Student: What are the two sequences?

Tutor: The target is an archaeal PIN domain-containing protein: MIYADTDFFLALLKPNDWLKENAKKILQKYKGKITTSEVTFIELMLLAKRHNLDPIRLASSVMAICNIEDTKYLRAAFYIKEHNVNVFDAFHAANCNGKIISSDSVYDRLGIERINLRELEE

The starting design is an 88-residue minibinder: MDINELIELIIKFANTDDEEEKEEIIKEITKILSSMSKDELKKLKPEAKQRHLDAIINGDDDDENSEDTLIFNASSLLMMVVEQQLAK

The predicted pose of the binder on its target:
Amino acid sequence: MIYADTDFFLALLKPNDWLKENAKKILQKYKGKITTSEVTFIELMLLAKRHNLDPIRLASSVMAICNIEDTKYLRAAFYIKEHNVNVFDAFHAANCNGKIISSDSVYDRLGIERINLRELEE
Amino acid sequence: MDINELIELIIKFANTDDEEEKEEIIKEITKILSSMSKDELKKLKPEAKQRHLDAIINGDDDDENSEDTLIFNASSLLMMVVEQQLAK
Repeated sequence: MIYADTDFFLALLKPNDWLKENAKKILQKYKGKITTSEVTFIELMLLAKRHNLDPIRLASSVMAICNIEDTKYLRAAFYIKEHNVNVFDAFHAANCNGKIISSDSVYDRLGIERINLRELEE
Repeated sequence: MDINELIELIIKFANTDDEEEKEEIIKEITKILSSMSKDELKKLKPEAKQRHLDAIINGDDDDENSEDTLIFNASSLLMMVVEQQLAK
């Protein structure tokens, strides 16, 4: 497996990227052998927000290229696109298993059980 | 029941400006996915991934309405909705 940095995926997926043709050649040559990490998804989602790119398409593409089965990346992308959650909150929400400790009420509207760090139950 | 029907419906949804027609297409997509067994959905999942990967390789930035661009967008949405249906 060959690890790909964020800029490889950006070259493939950003319209008119100057490295796109080289990135396509690399993708074709190493198809099925490319891997990455959660850091790449986070960086891409931050860039998507700045450049008005679709986070669901970015997540789908990286998962397809790298044969990633973990659905948390689609969940994070969905939170960002459909609920306007900021990138870091979206990945916290995608990584938690239905329960989170936080002072931020954003997780309540996502249907995640919250231990309210600001106001403890008596 | 097959991936081509779902992709065509998603492309139709993307190309339609009428909100009422969009809602009818979404209802049809939902009905098809709800009628599929978990085994059928699991089989659809790698097919959607492959269509998306092929669209990435073959895509042309100069034509936003090319078949590859339409499939790129539709297969991405299909991957997401299949995972949502499997999670139920």

Student: Where do they meet?

Tutor: The binder's third and fourth helices, and the loop between them, cover a mostly helical surface. There the target offers hydrophobic residues such as Leu13, Leu27 and Ile65, along with polar ones such as Lys20, Arg57, Ser61 and Glu69. Every structure and outcome here is a computed prediction, and none is a measurement.

Student: What does N73D do?

Tutor: Computed binding stays about level. The binder's Asn73, in helix 4, lies against target Arg57 and hydrogen-bonds to it. Aspartate stays against it and forms a salt bridge, apparently an even trade. The starting design remains the working design.

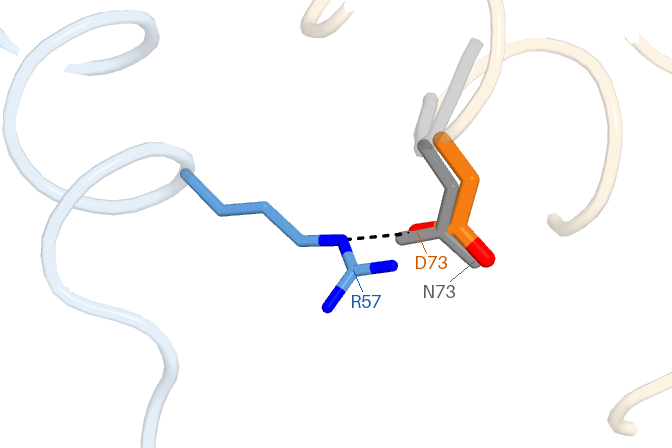
N73D beside target Arg57, with the old side chain gray, the new one orange and target residues blue. Throughout, dashed lines are the polar contacts of just the one model drawn; the text follows the consensus of the predictions, so the two can differ.

Student: And I56L?

Tutor: It is predicted to be tolerated, with no gain, so isoleucine stays. The binder's Ile56, in helix 3, rests on target Leu13, Ser61 and Ile65. Leucine keeps only the Leu13 contact, but its similar greasy bulk may be enough.

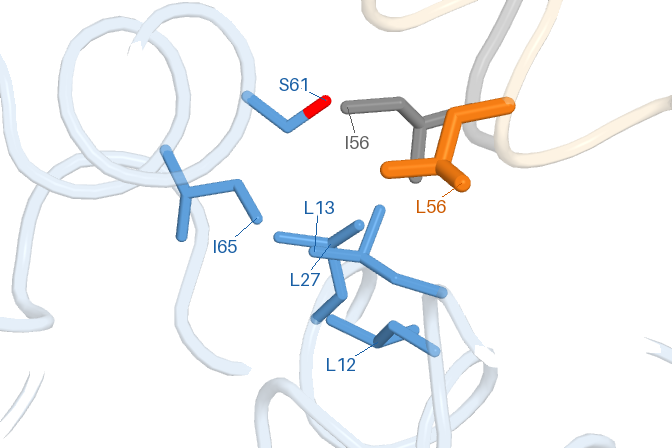
I56L with target Leu12, Leu13, Leu27, Ser61 and Ile65.

Student: How about Q50A?

Tutor: The calculation is indifferent, and we keep glutamine. The binder's Gln50, in helix 3, only grazes target Lys31, so alanine probably has little to lose.

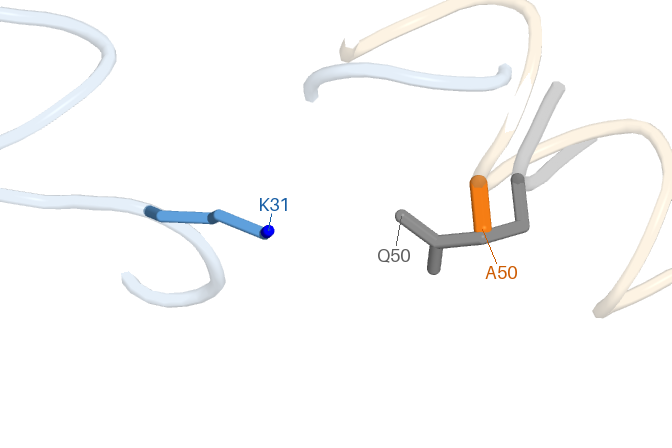
Q50A near target Lys31.

Student: What happens with D61L?

Tutor: The modelled interaction gets much stronger. The binder's loop residue Asp61 sits against target Pro15 and Lys20, hydrogen-bonds to the Asn16 backbone and forms a salt bridge with Lys20. Leucine makes no lasting contact, but the neighboring Asp62 takes over both polar bonds. Although binder Lys45 loses its salt bridge to target Glu69, the loop may settle better with Asp62 as its anchor. This becomes the working design.

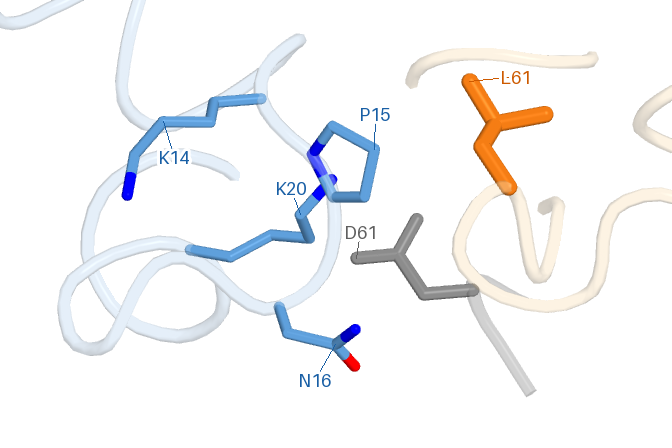
D61L with target Lys14, Pro15, Asn16 and Lys20.

Student: What about I56H+G59E?

Tutor: Computed binding drops sharply, and the pair is discarded. The binder can no longer be placed reliably. In the working design, its Ile56 rests on target Leu12, Ser61 and Ile65, and its loop residue Gly59 makes a backbone hydrogen bond to target Lys24. Histidine may be too polar for that patch, or the loop may need glycine's flexibility; this variant cannot separate the two.

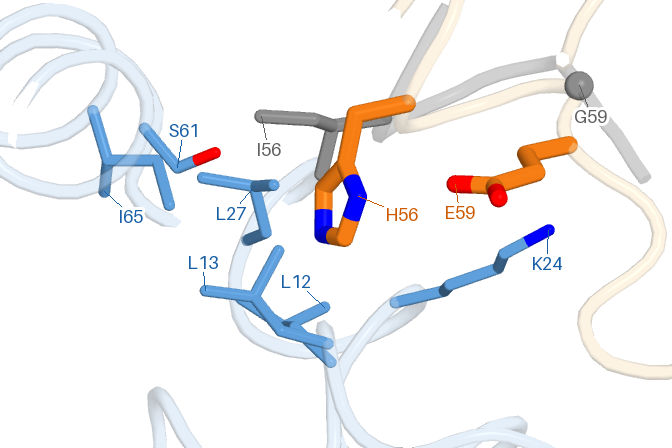
I56H+G59E laid onto the earlier design's pose, with target Leu12, Leu13, Lys24, Leu27, Ser61 and Ile65.

Student: And D60L?

Tutor: It is predicted to be severely damaging, so aspartate stays. The binder's Asp60 has no persistent target contact, yet with leucine its docking becomes uncertain. Contacts don't explain this; perhaps the aspartate helps shape the loop.

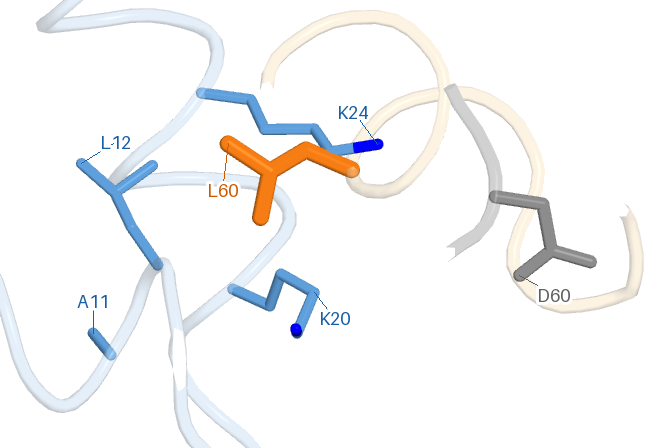
D60L laid onto the earlier design's pose, with target Ala11, Leu12, Lys20 and Lys24.

Student: How does N73A+Q84T fare?

Tutor: The modelled interaction gets weaker, and neither mutation is kept. Alanine still touches target Arg57 but cannot make asparagine's hydrogen bond. Further along helix 4, threonine gives up Gln84's faint contact with target Phe78, and binder Ile56 also loses target Ile65. The missing hydrogen bond is a plausible cause, but it isn't isolated.

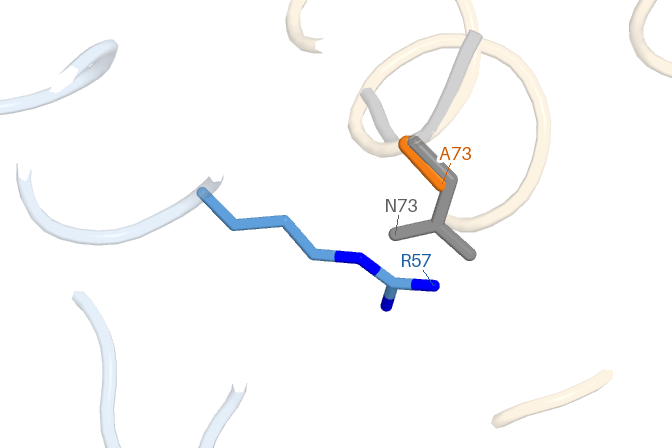
N73A, from the N73A+Q84T variant, beside target Arg57.

Student: What about K49R+D60L?

Tutor: The calculation strongly disfavors it, so the working design stands. The binder's Lys49, in helix 3, lies against target Ala64 and hydrogen-bonds to Asn67, but the variant has no dependable placement to compare. D60L does comparable harm alone, so we learn little about arginine.

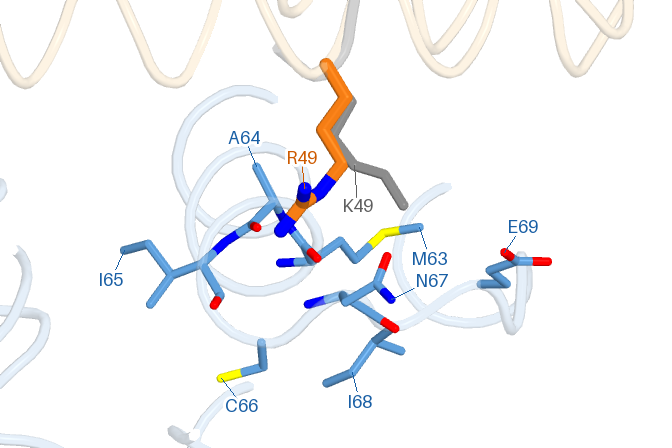
K49R, from K49R+D60L laid onto the earlier design's pose, with target Met63 through Glu69.

Student: And I56V?

Tutor: Computed binding goes far down, and isoleucine is retained. Valine is one carbon shorter and only skims target Leu12, Ser61, Ile65 and their neighbors. Since leucine is tolerated in the starting design, this binder position seems to need enough hydrophobic bulk more than one exact shape.

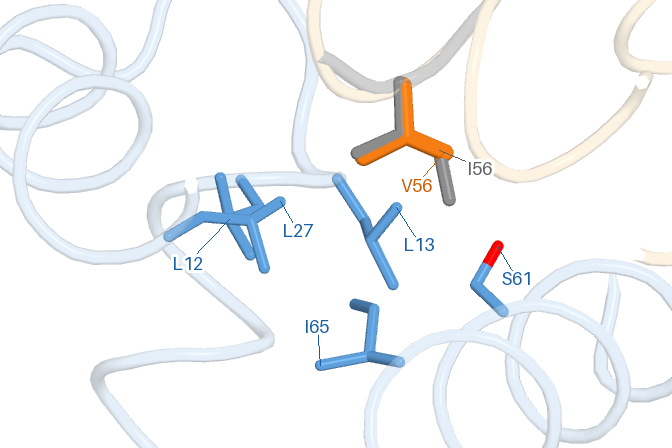
I56V with target Leu12, Leu13, Leu27, Ser61 and Ile65.

Student: What does L9I do?

Tutor: It is predicted to be advantageous and joins the working design. Position 9 is in the binder's first helix, and neither side chain holds a target contact. Elsewhere, binder Lys45 and Lys49 both gain salt bridges to target Glu69. A shift in the binder's own packing could be responsible, though the contacts don't show how.

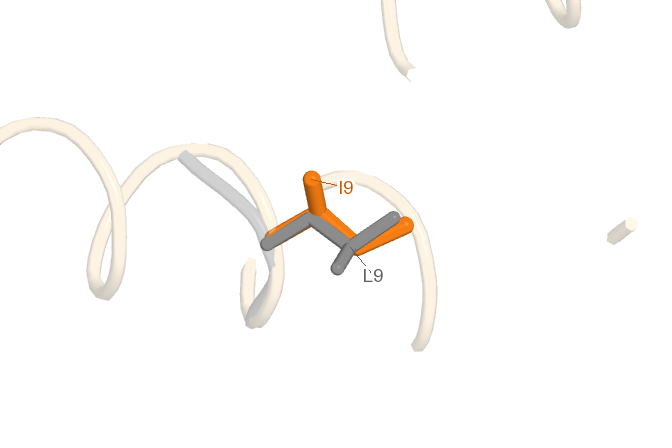
L9I, with no target residue close enough to draw.

Student: How about K45Y+E83V?

Tutor: The modelled interaction gets stronger, and both carry forward. In helix 3, tyrosine trades Lys45's salt bridge with target Glu69 for a light touch on Met63 and Leu74. In helix 4, valine keeps Glu83's contact with target Thr71 but loses Leu74. Binder Lys49 gains contact with target Asn67 and a hydrogen bond to the Ile68 backbone, while binder Ile56 loses target Leu13. Less charge near target Leu74 may suit the surface, but neither mutation can take sole credit.

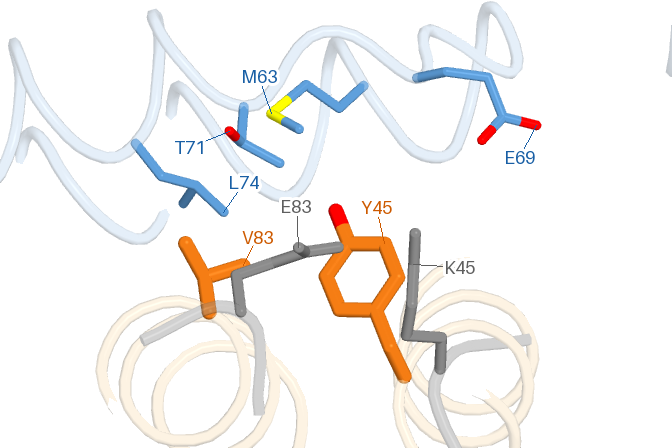
K45Y+E83V with target Met63, Glu69, Thr71 and Leu74.

Student: And Y45F+P46E?

Tutor: Computed binding goes up, making this the working design. Phenylalanine, lacking tyrosine's hydroxyl, settles against target Met63 and Leu74. Next door, Pro46 has no regular target contact, and glutamate puts a like charge near target Glu69. Binder Lys49, His52 and Met79 gain contacts with target Met63, Ala64 and Leu74, respectively. Closer hydrophobic packing is a likely reason, though replacing proline could also help the helix.

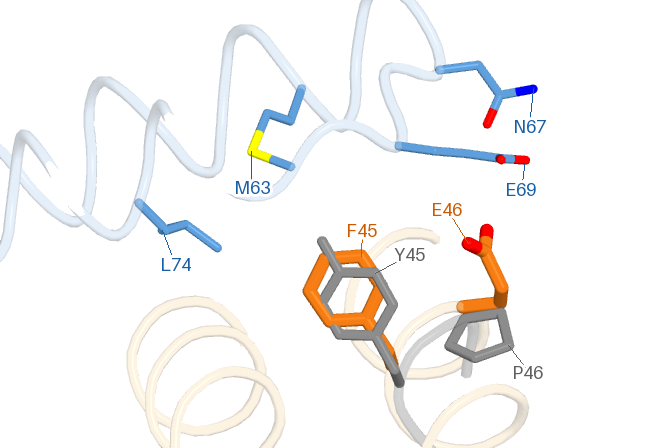
Y45F+P46E with target Met63, Asn67, Glu69 and Leu74.

Student: What about K49R alone?

Tutor: It is expected to hurt, so lysine stays. Arginine keeps target Ala64 and Asn67, including the Asn67 hydrogen bond, but loses Met63 and the bond to the Ile68 backbone. Its broader tip presumably fits less well despite the same charge.

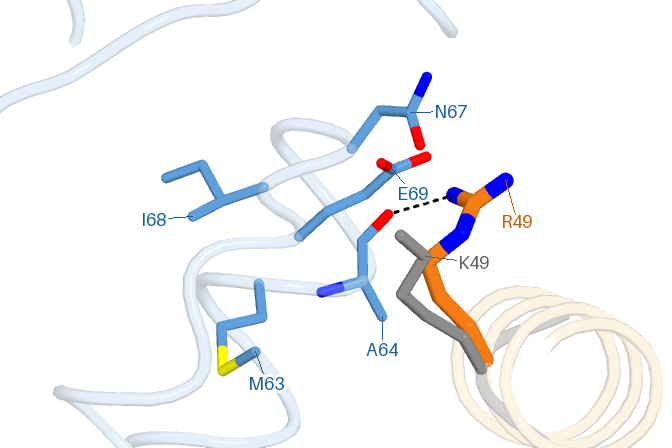
K49R with target Met63, Ala64, Asn67, Ile68 and Glu69.

Student: And Q84N?

Tutor: Computed binding hardly moves, and glutamine remains. Both amides merely brush target Phe78. Binder Val83 gains contact with target Leu74, without evident benefit.

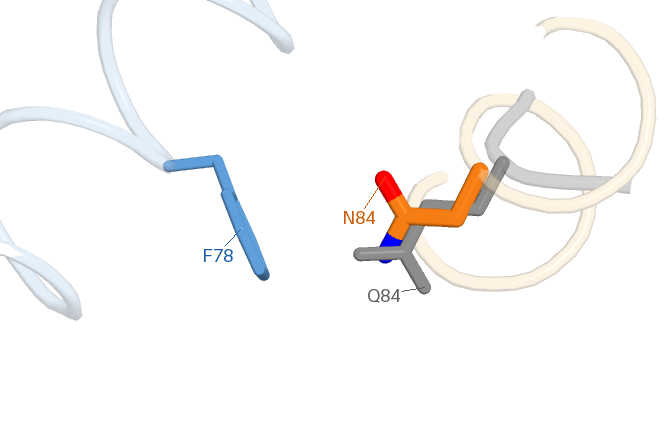
Q84N near target Phe78.

Student: What happens with E46S?

Tutor: It is predicted to be tolerated but no better, so glutamate stays. Serine removes the like charge near target Glu69 and makes no firm contact itself. That suggests the repulsion is minor and that glutamate offers nothing special.

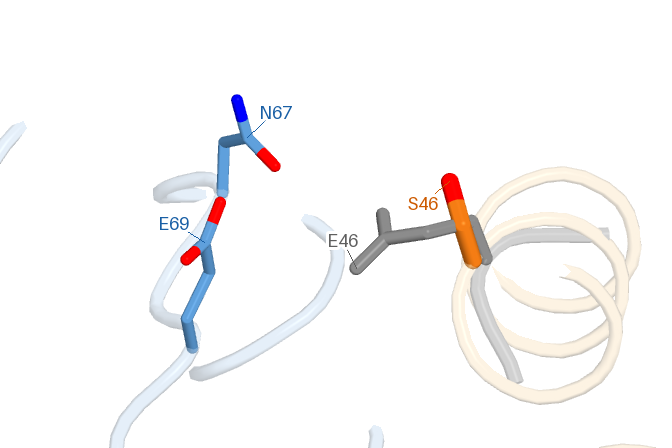
E46S near target Asn67 and Glu69.

Student: And N73K?

Tutor: The modelled interaction is essentially unchanged, and we keep asparagine. Lysine loses the hydrogen bond and brings positive charge near target Arg57, yet still lies against it. With aspartate also tolerated, neither charge nor that hydrogen bond seems decisive; side-chain contact may matter more.

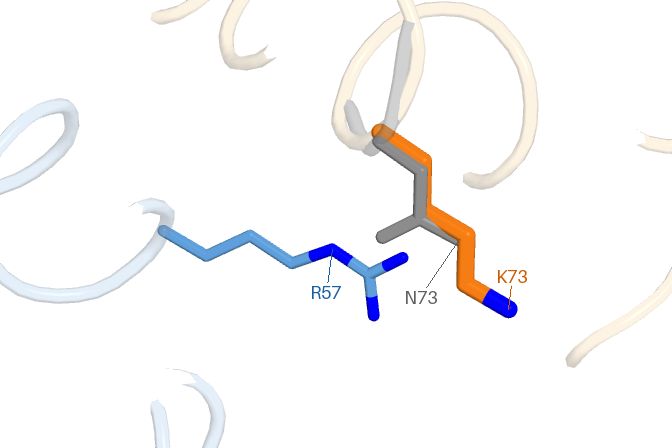
N73K beside target Arg57.

Student: Which design is best overall?

Tutor: The one carrying L9I+K45F+P46E+D61L+E83V. Its predicted binding is far stronger than the start's, and its interface is modelled with confidence: MDINELIEIIIKFANTDDEEEKEEIIKEITKILSSMSKDELKKLFEEAKQRHLDAIINGDLDDENSEDTLIFNASSLLMMVVVQQLAK

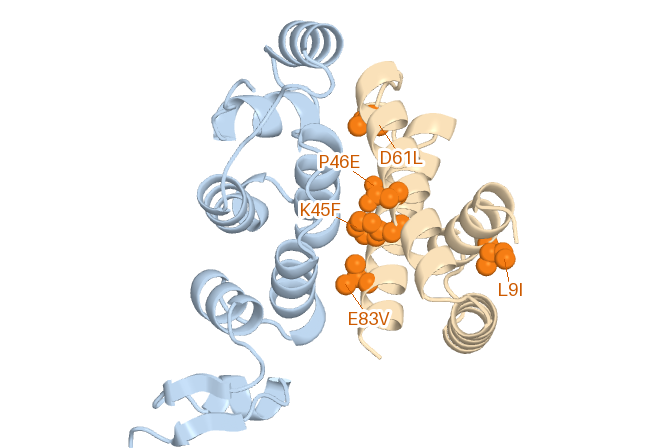
The final complex, with the target pale blue, the binder pale orange and side chains that differ from the start as orange spheres.

Student: So what does this target want from a binder?

Tutor: The predictions favor hydrophobic coverage of two patches. Binder Leu53, Ile56 and Ile57 cover the one around target Leu27 and Ile65, and position 56 wants the bulk of isoleucine or leucine. Binder Phe45, Met79 and Met80 gather around target Leu74, with Val83 nearby on target Thr71.

Polar contacts complete the modelled interface: binder Lys49 to target Asn67 and the Ile68 backbone, binder His52 to target Ser61, binder Ser76 to target Ser60, and binder Asp62 to target Asn16 and Lys20. Binder positions 46, 50 and 73 allow some variety. Away from direct contact, the predictions favor the binder's Leu61 and Ile9, and keeping its Asp60. They argue against valine at 56, leucine at 60, arginine at 49, and the pairs I56H+G59E and N73A+Q84T.